The target is a DUF3077 domain-containing protein from Pseudomonas.

Target sequence: MSTKPARALDVQVEGNSLDTFEPLIASRAKFAAAPGMTVENCLNGSSNLLAGSVHLARLIADGHQDDAEQSAYCLSFLLEGAKALLDSANAQLCKGVKP

Starting minibinder sequence: MRVKIFVATKEGAEFAKKVFSKMKGSPISASLLGKALYNLQAEGEEEFTKEKAREFASKLASEDSKFTVEVEETEDGYVVIITLEDD

Folding the sequences together gives this model.
Amino acid sequence: MSTKPARALDVQVEGNSLDTFEPLIASRAKFAAAPGMTVENCLNGSSNLLAGSVHLARLIADGHQDDAEQSAYCLSFLLEGAKALLDSANAQLCKGVKP
Amino acid sequence: MRVKIFVATKEGAEFAKKVFSKMKGSPISASLLGKALYNLQAEGEEEFTKEKAREFASKLASEDSKFTVEVEETEDGYVVIITLEDD
Repeated sequence: MSTKPARALDVQVEGNSLDTFEPLIASRAKFAAAPGMTVENCLNGSSNLLAGSVHLARLIADGHQDDAEQSAYCLSFLLEGAKALLDSANAQLCKGVKP
Repeated sequence: MRVKIFVATKEGAEFAKKVFSKMKGSPISASLLGKALYNLQAEGEEEFTKEKAREFASKLASEDSKFTVEVEETEDGYVVIITLEDD
């Protein structure tokens, strides 16, 4: 009898992912998926963080943000989080696809 | 209220510390950061629910809030610990 996964979305990610692209900036902050997050958790979380980022960017463009510096830090945090979750999900999905 | 997030690198942990340290009196940003912590599956002394995320945001946004942000190194990375004082 073999155990088979229900869905690729239910597979837990390994928590660490690295960018393979050279950054435009000399240094970079990196977040990682929390232990126990599944691919689905990461994709949903990334989508939600991007939605928040879009919302905040629109507020900044309209001049409706709190403070500009504080809003910029917040936006950067949201984007870093979204990227980390997306990269973690992608890395796990790539492991499940072999030529 | 005590919230922990795991961060893979020291640079990321210092960035997170800086972000949270600057959010006093910033209700829109604080709200978005609370939602971010929920979606990043931040840990607390209890489960970090959507309700806890809203409470965190409200406390962080207050002009009278008192909180600390600490960074601790672990075997696997770093933990950013945000402690919000009640009152």

All structures and effects on binding described here are computed predictions, not measurements.

## Trial 1: F15V/I28Y/L40D

In the starting binder, which is the first baseline, F15 rests against target F31, S76 and F77. Binder I28 touches target L59 and D66, and binder L40 sits among target L49, F77, G81 and L85. The predicted effect of F15V/I28Y/L40D is strongly negative. No reliable pose emerges. A charge in the nonpolar site around position 40 is a plausible cause, though the three mutations cannot be separated.

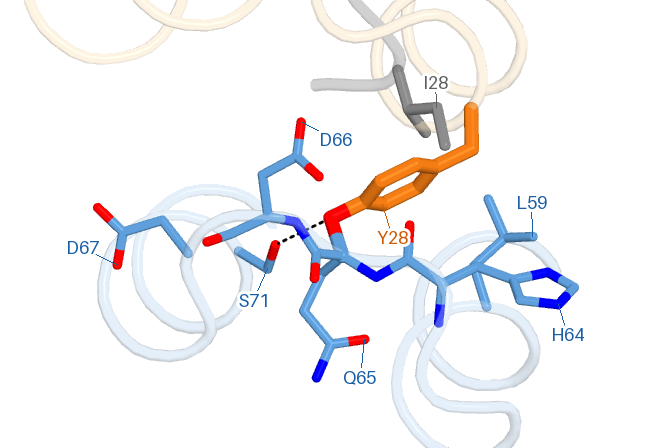
I28Y near target L59, Q65 and D66, with the old side chain in gray, the new one in orange and target residues in blue. Throughout, dashed lines are the polar contacts of just the one model drawn; the discussion ignores those that don't recur across predictions.

## Trial 2: K22Q/L33D

Binder K22 forms a salt bridge with target E69, lies against Y73 and makes a backbone hydrogen bond with Q70. Binder L33 contacts target C74 and F77. K22Q/L33D is expected to hurt badly. The binder cannot be placed with confidence, perhaps because glutamine forfeits the charge pair while aspartate brings a carboxylate to a hydrophobic surface.

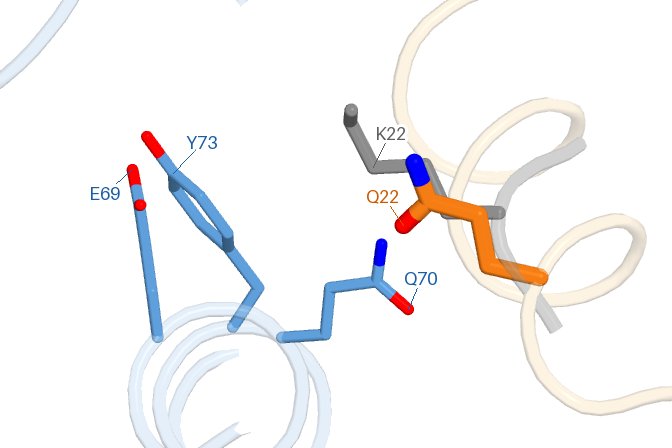
K22Q with target E69, Q70 and Y73.

## Trial 3: V19Y/L33W

V19, in the binder's first helix, meets target Y73 and F77, while L33 reaches target C74 and F77 from the second helix. V19Y/L33W has a large negative predicted effect. Its pose is uncertain. Two bulky rings may not fit where smaller aliphatic side chains close around target F77.

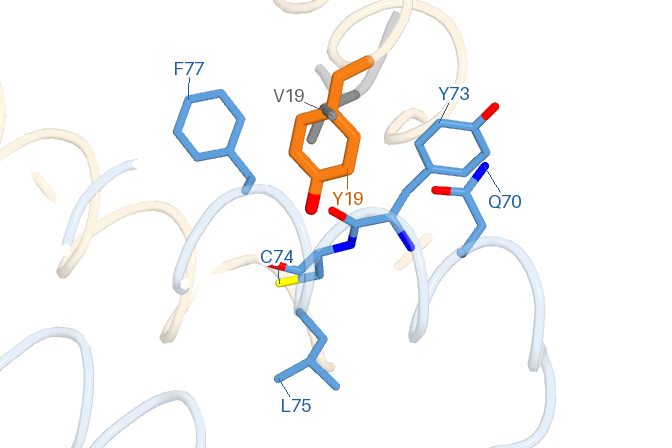
V19Y with target Y73, C74 and F77.

## Trial 4: L32I/Q41E

Binder L32 nestles against target L56, C74 and L78, and the loop residue Q41 touches target M37. L32I/Q41E is expected to hurt considerably. I32 keeps target L56 but trades C74 and L78 for G52 and H55, while E41 finds no stable partner. Hydrogen bonds from binder K22 and S26 to target Q70 also disappear. Isoleucine branches closer to the backbone than leucine and may fit this groove less well.

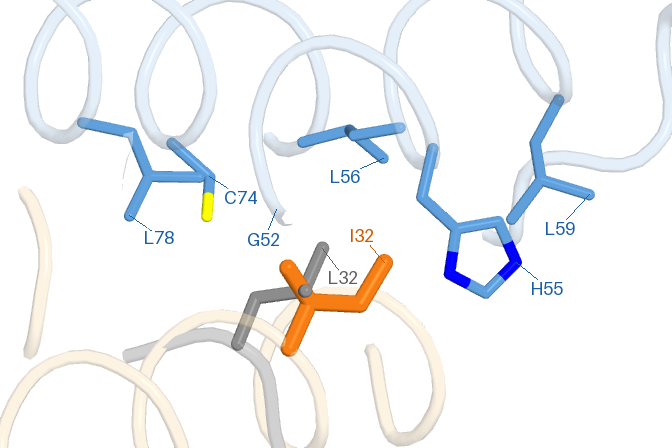
L32I with target G52, H55, L56, C74 and L78.

## Trial 5: E11F/G12A/V19Q

In the binder's first helix, E11 grazes target R28, G12 lies just within reach of target A29, K30 and F31, and V19 contacts target Y73 and F77. For E11F/G12A/V19Q, the predicted effect is sharply negative. There is no dependable pose to inspect. A polar amide between the target's aromatic rings could be costly, as could added bulk at positions 11 and 12.

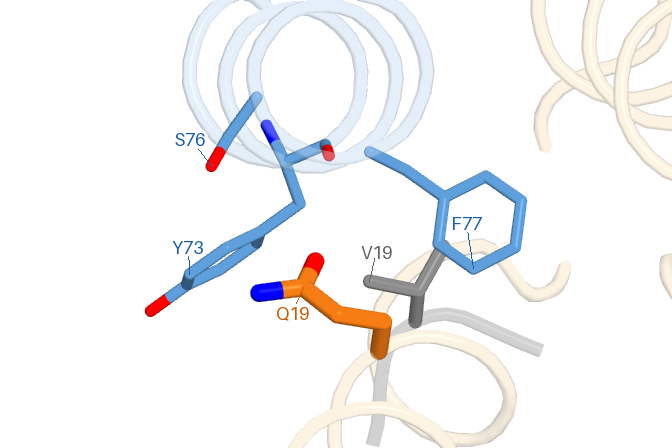
V19Q with target Y73, S76 and F77.

## Trial 6: F15M/K22V

The ring of binder F15 spans target F31, S76 and F77, and binder K22 pairs with target E69. F15M/K22V is expected to hurt substantially. M15 touches target F31 and E80 but leaves S76 and F77. V22 retains the contacts with target Q70 and Y73, without the salt bridge. Hydrophobicity alone may therefore be insufficient at one or both positions.

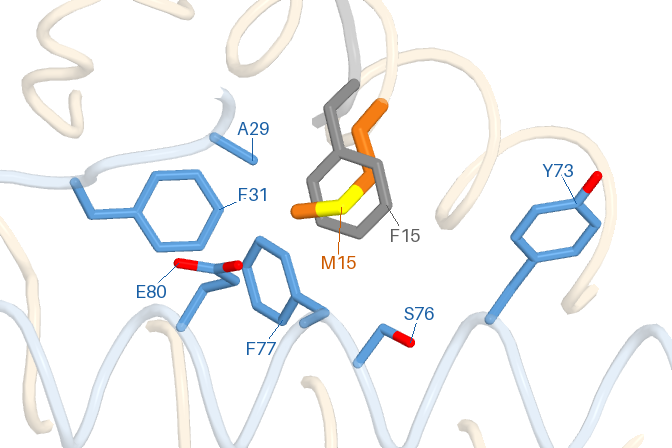
F15M with target F31, S76, F77 and E80.

## Trial 7: Q41P/S65A/I81V

Binder Q41 lies against target M37, whereas S65, in a loop, and I81, in the third strand, make no lasting contact with the target. The predicted effect of Q41P/S65A/I81V is severely negative. No trustworthy pose is found, and the original contacts do little to explain why. Proline might distort the loop, or the other mutations might disturb the binder's fold.

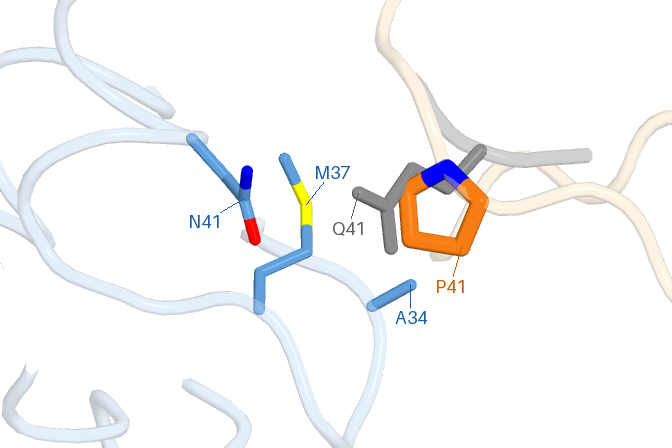
Q41P with target A34, M37 and N41.

## Trial 8: T9D/L32R/N39L

Binder T9 touches target K30, and binder L32 contacts target L56, C74 and L78. N39, in the binder's second helix, lies along target G45, N48 and L49 and hydrogen-bonds to N48. T9D/L32R/N39L is expected to hurt greatly. The binder shifts: D9 only brushes target R28, R32 turns to target G52 and H55, and L39 gains target A34, M37 and L85 but loses N48. Arginine probably suits the nonpolar groove poorly, and leucine cannot replace the hydrogen bonding of asparagine's amide.

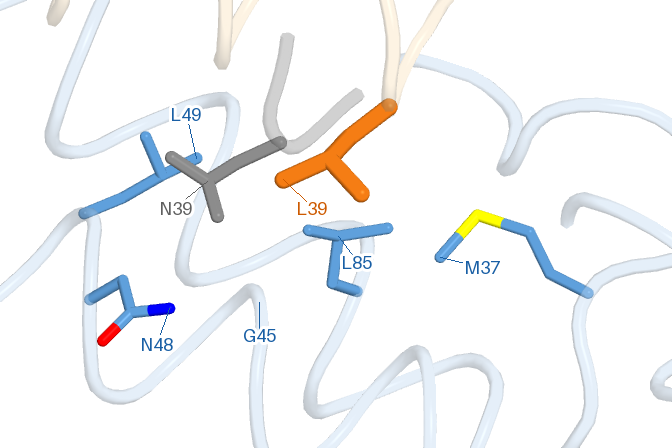
N39L with target M37, G45, N48, L49 and L85.

## Trial 9: F15N/K22R

Binder F15 covers target F31, S76 and F77, while binder K22 engages target E69, Q70 and Y73. F15N/K22R gives a large negative predicted effect. N15 has no persistent target contact. R22 forms salt bridges with target D67 and E69 but leaves Y73. The added charge pairing apparently cannot make up for the lost packing against aromatic residues.

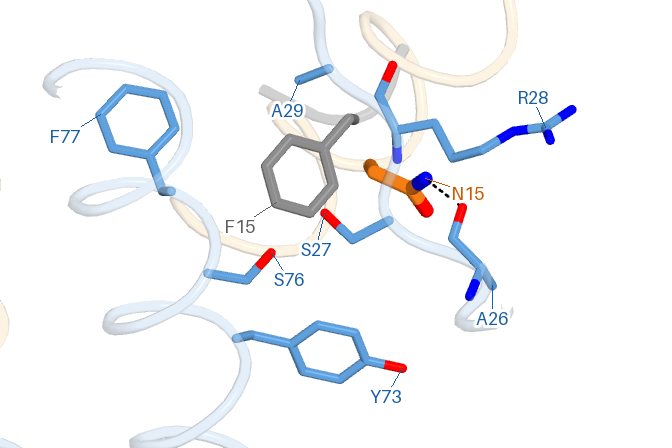
F15N with target A29, Y73, S76 and F77.

## Trial 10: T9W/M23H/L32V

In the binder's loops, T9 contacts target K30 and M23 contacts target Q70, while the helical L32 meets target L56, C74 and L78. T9W/M23H/L32V is expected to hurt markedly. The complex is not reliably predicted. Valine, β-branched like isoleucine and shorter still, may underfill the groove, but either loop mutation could also be responsible.

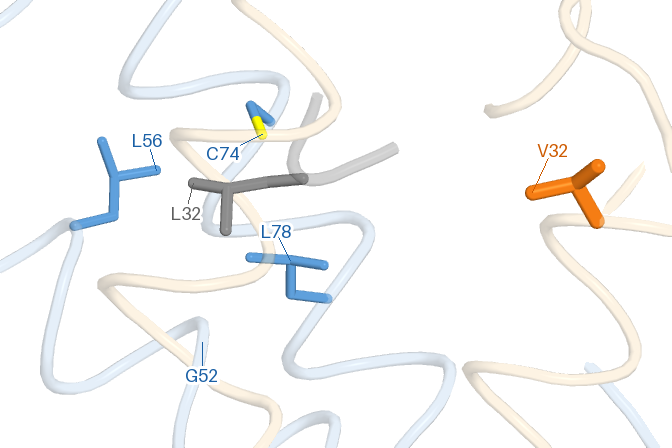
L32V, overlaid on the baseline pose, with target G52, L56, C74 and L78.

## Trial 11: F15H/K18S

Binder F15 sits against target F31, S76 and F77, and K18, a helical turn away, lies on target Y73. With F15H/K18S, the predicted effect is strongly negative. The binder's placement is unresolved. Histidine offers a smaller, more polar ring, and serine lacks lysine's long aliphatic stem, so both may weaken packing on the target's aromatic surface.

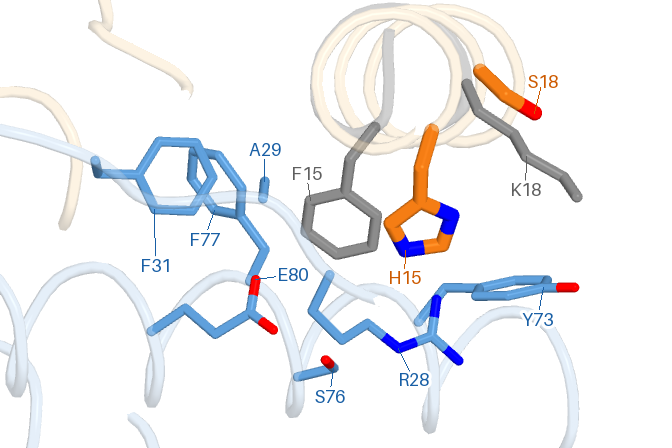
F15H/K18S with target F31, Y73, S76 and F77.

## Trial 12: F15A/K22A/K24V

Alongside binder F15 on target F31, S76 and F77, and binder K22 on target E69, Q70 and Y73, the loop residue K24 skims target Q70. F15A/K22A/K24V is expected to hurt severely. No convincing pose results, plausibly because the alanines remove both a large ring and a salt bridge. Every replacement of F15 so far accompanies a large predicted loss, although none is tested alone.

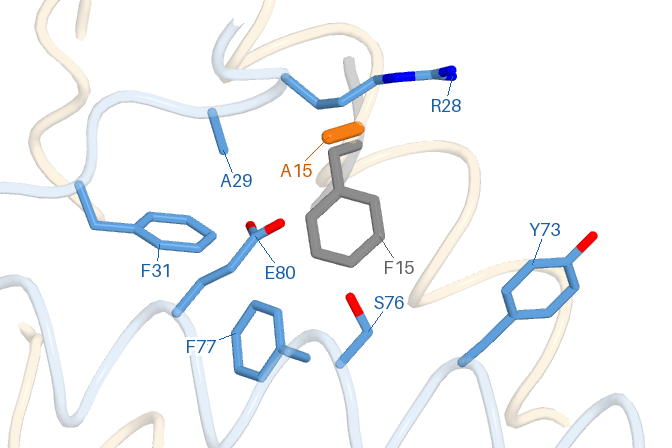
F15A with target F31, Y73, S76 and F77.

## Trial 13: A8K/G12A/Q41F

Binder A8 lightly touches target N16, K30 and A32, G12 skirts target A29, K30 and F31, and Q41 contacts target M37. The predicted effect of A8K/G12A/Q41F is large and negative. K8 packs against target K30 and forms a backbone hydrogen bond with it, A12 meets target A29 and K30, and F41 gives up target M37 to graze A34. Elsewhere, binder S26 and I28 lose contacts with target D66. These mixed changes offer no clear explanation.

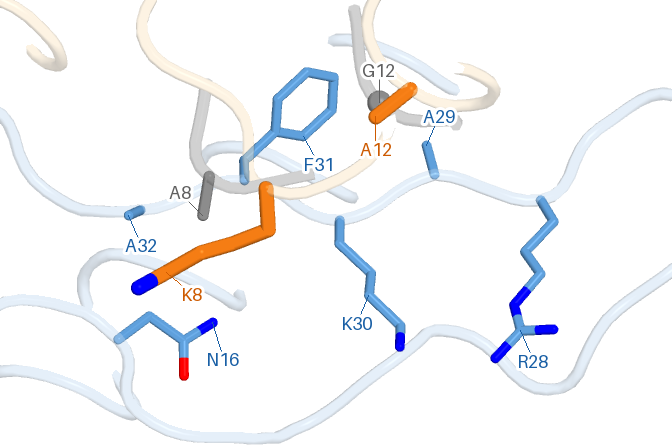
A8K/G12A with target N16, A29, K30, F31 and A32.

## Trial 14: I28S/L32P

In the binder's second helix, I28 contacts target L59 and D66, and L32 contacts target L56, C74 and L78. I28S/L32P is expected to hurt, though less than the preceding trials. S28 adds hydrogen bonds to target D66 but leaves L59. P32 keeps target L78 and exchanges L56 and C74 for G52 and H55, while binder F15 loses target F31. Proline may strain the helix, and the new polar contacts seem not to offset the poorer packing.

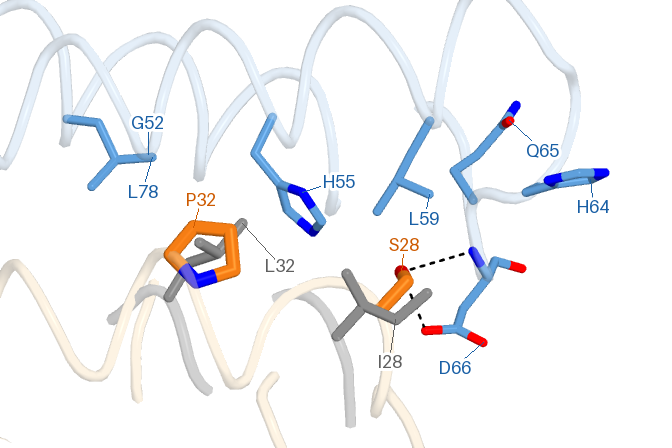
I28S/L32P with target G52, H55, L59, D66 and L78.

## Trial 15: F6W/V7A

On the binder's first strand, F6 lies against target A32 and V7 against target F31. F6W/V7A is expected to help, and it becomes the baseline. W6 extends across target A32, A34 and P35 and forms a backbone hydrogen bond with A32, while A7 only brushes target K30, F31 and A32. Binder A42 takes over the target M37 contact from Q41. The broader indole probably covers more of this target loop, though the contribution of each mutation is unknown.

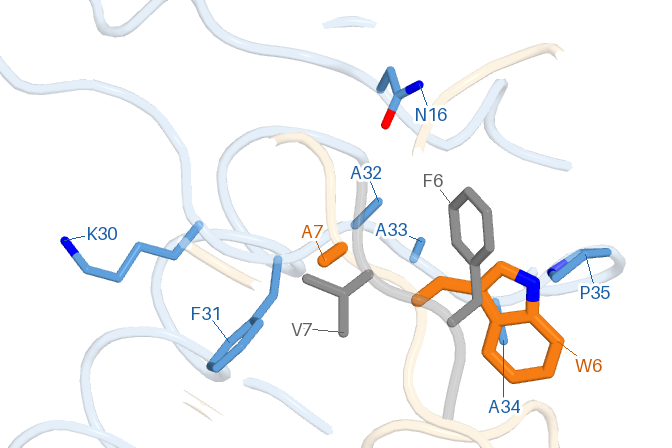
F6W/V7A with target F31, A32, A34 and P35.

## Trial 16: I5L/T9S/S29L

In the new baseline, binder I5 touches target F77 and T9 grazes target R28, A29 and K30. Binder S29 contacts target C74 and makes a backbone hydrogen bond with D66. The predicted effect of I5L/T9S/S29L is positive, and all three mutations are carried forward. L5 reaches both target F31 and F77, S9 hydrogen-bonds to the backbone of target A29, and L29 fits against target L56, Q70 and C74. Fuller nonpolar packing and the new hydrogen bond may together outweigh the contacts that binder S26 and I28 lose with target D66 and Q70.

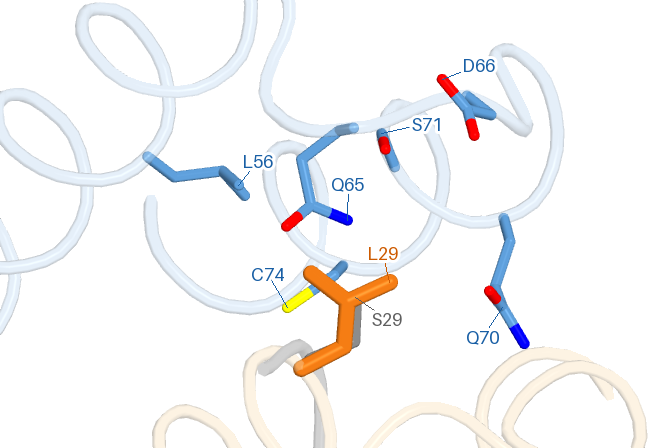
S29L with target L56, D66, Q70 and C74.

## Trial 17: I28V/A57G/E63P

Binder I28 now only skims target L59 and Q65, while A57, in the third helix, and E63, in a loop, have no regular target contact. I28V/A57G/E63P is predicted to be about neutral and is not kept. V28 makes the same glancing contacts, and G57 and P63 remain unengaged, consistent with all three lying outside the core of the interface.

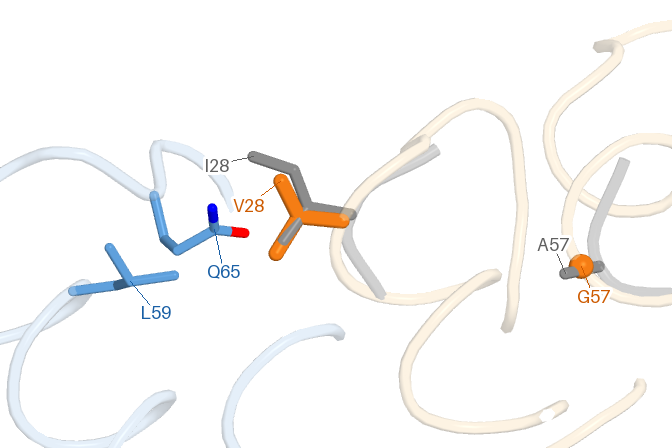
I28V/A57G with target L59 and Q65.

## Trial 18: A7M/E73K

Binder A7 lightly touches target N16, K30, F31 and A32, and E73, on the binder's second strand, has no stable target partner. A7M/E73K is expected to make little difference, so the baseline stands. M7 packs against target F31, but binder L5 and A16 lose that ring, and K73 stays unengaged. Methionine seems to redistribute the packing around F31 without adding to it.

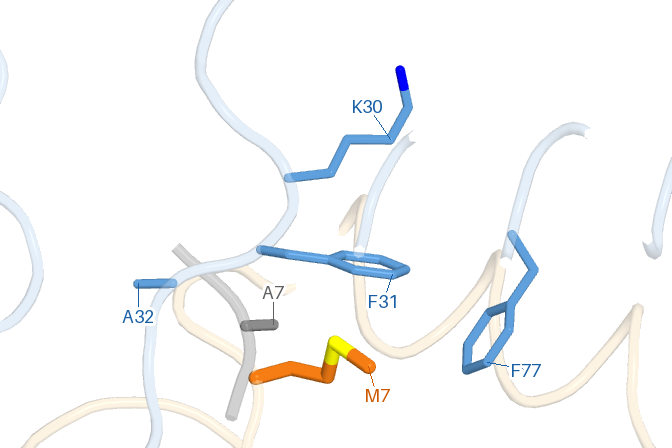
A7M with target K30, F31, A32 and F77.

## Final design and target preferences

The best design is that of trial 16, carrying I5L/F6W/V7A/T9S/S29L. Its interface is confidently modelled, and its predicted binding is far better than that of the starting binder.

Final sequence: MRVKLWAASKEGAEFAKKVFSKMKGSPILASLLGKALYNLQAEGEEEFTKEKAREFASKLASEDSKFTVEVEETEDGYVVIITLEDD

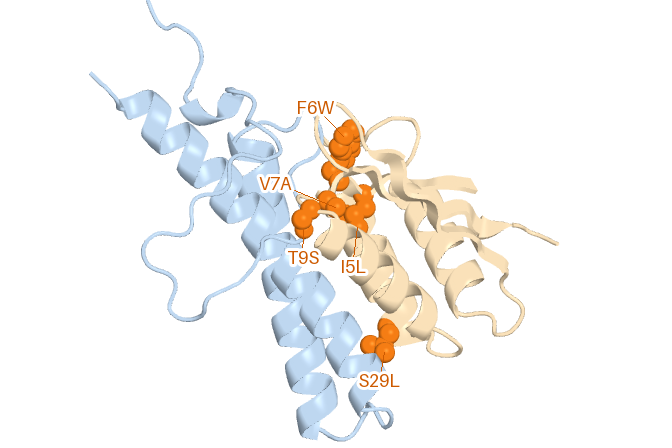
The whole final complex, with the target in pale blue, the binder in pale orange and side chains that differ from the start as orange spheres.

The predictions favor close nonpolar packing around target F31, Y73 and F77, supplied by binder L5, F15, V19, F20, L33 and A36, with phenylalanine preferred at position 15. Leucines at binder positions 29, 32 and 40 extend this surface toward target L56, C74, L49 and L85. Along the target loop from A29 to P35, the favored arrangement is tryptophan at binder position 6, a small hydroxyl side chain at 9, and backbone hydrogen bonds from 6 and 8. Position 7 accepts alanine or methionine. At the margins, the predictions favor keeping binder K18 on target Y73, K22 paired with target E69, and N39 hydrogen-bonded to target N48, whereas contacts with target D66 appear dispensable.

The predictions disfavor charged or polar residues at binder positions 19, 32, 33 and 40, bulky rings at 19 and 33, β-branching or proline at 32, and replacement of F15. Because every trial combines mutations, these position-level preferences remain inferences.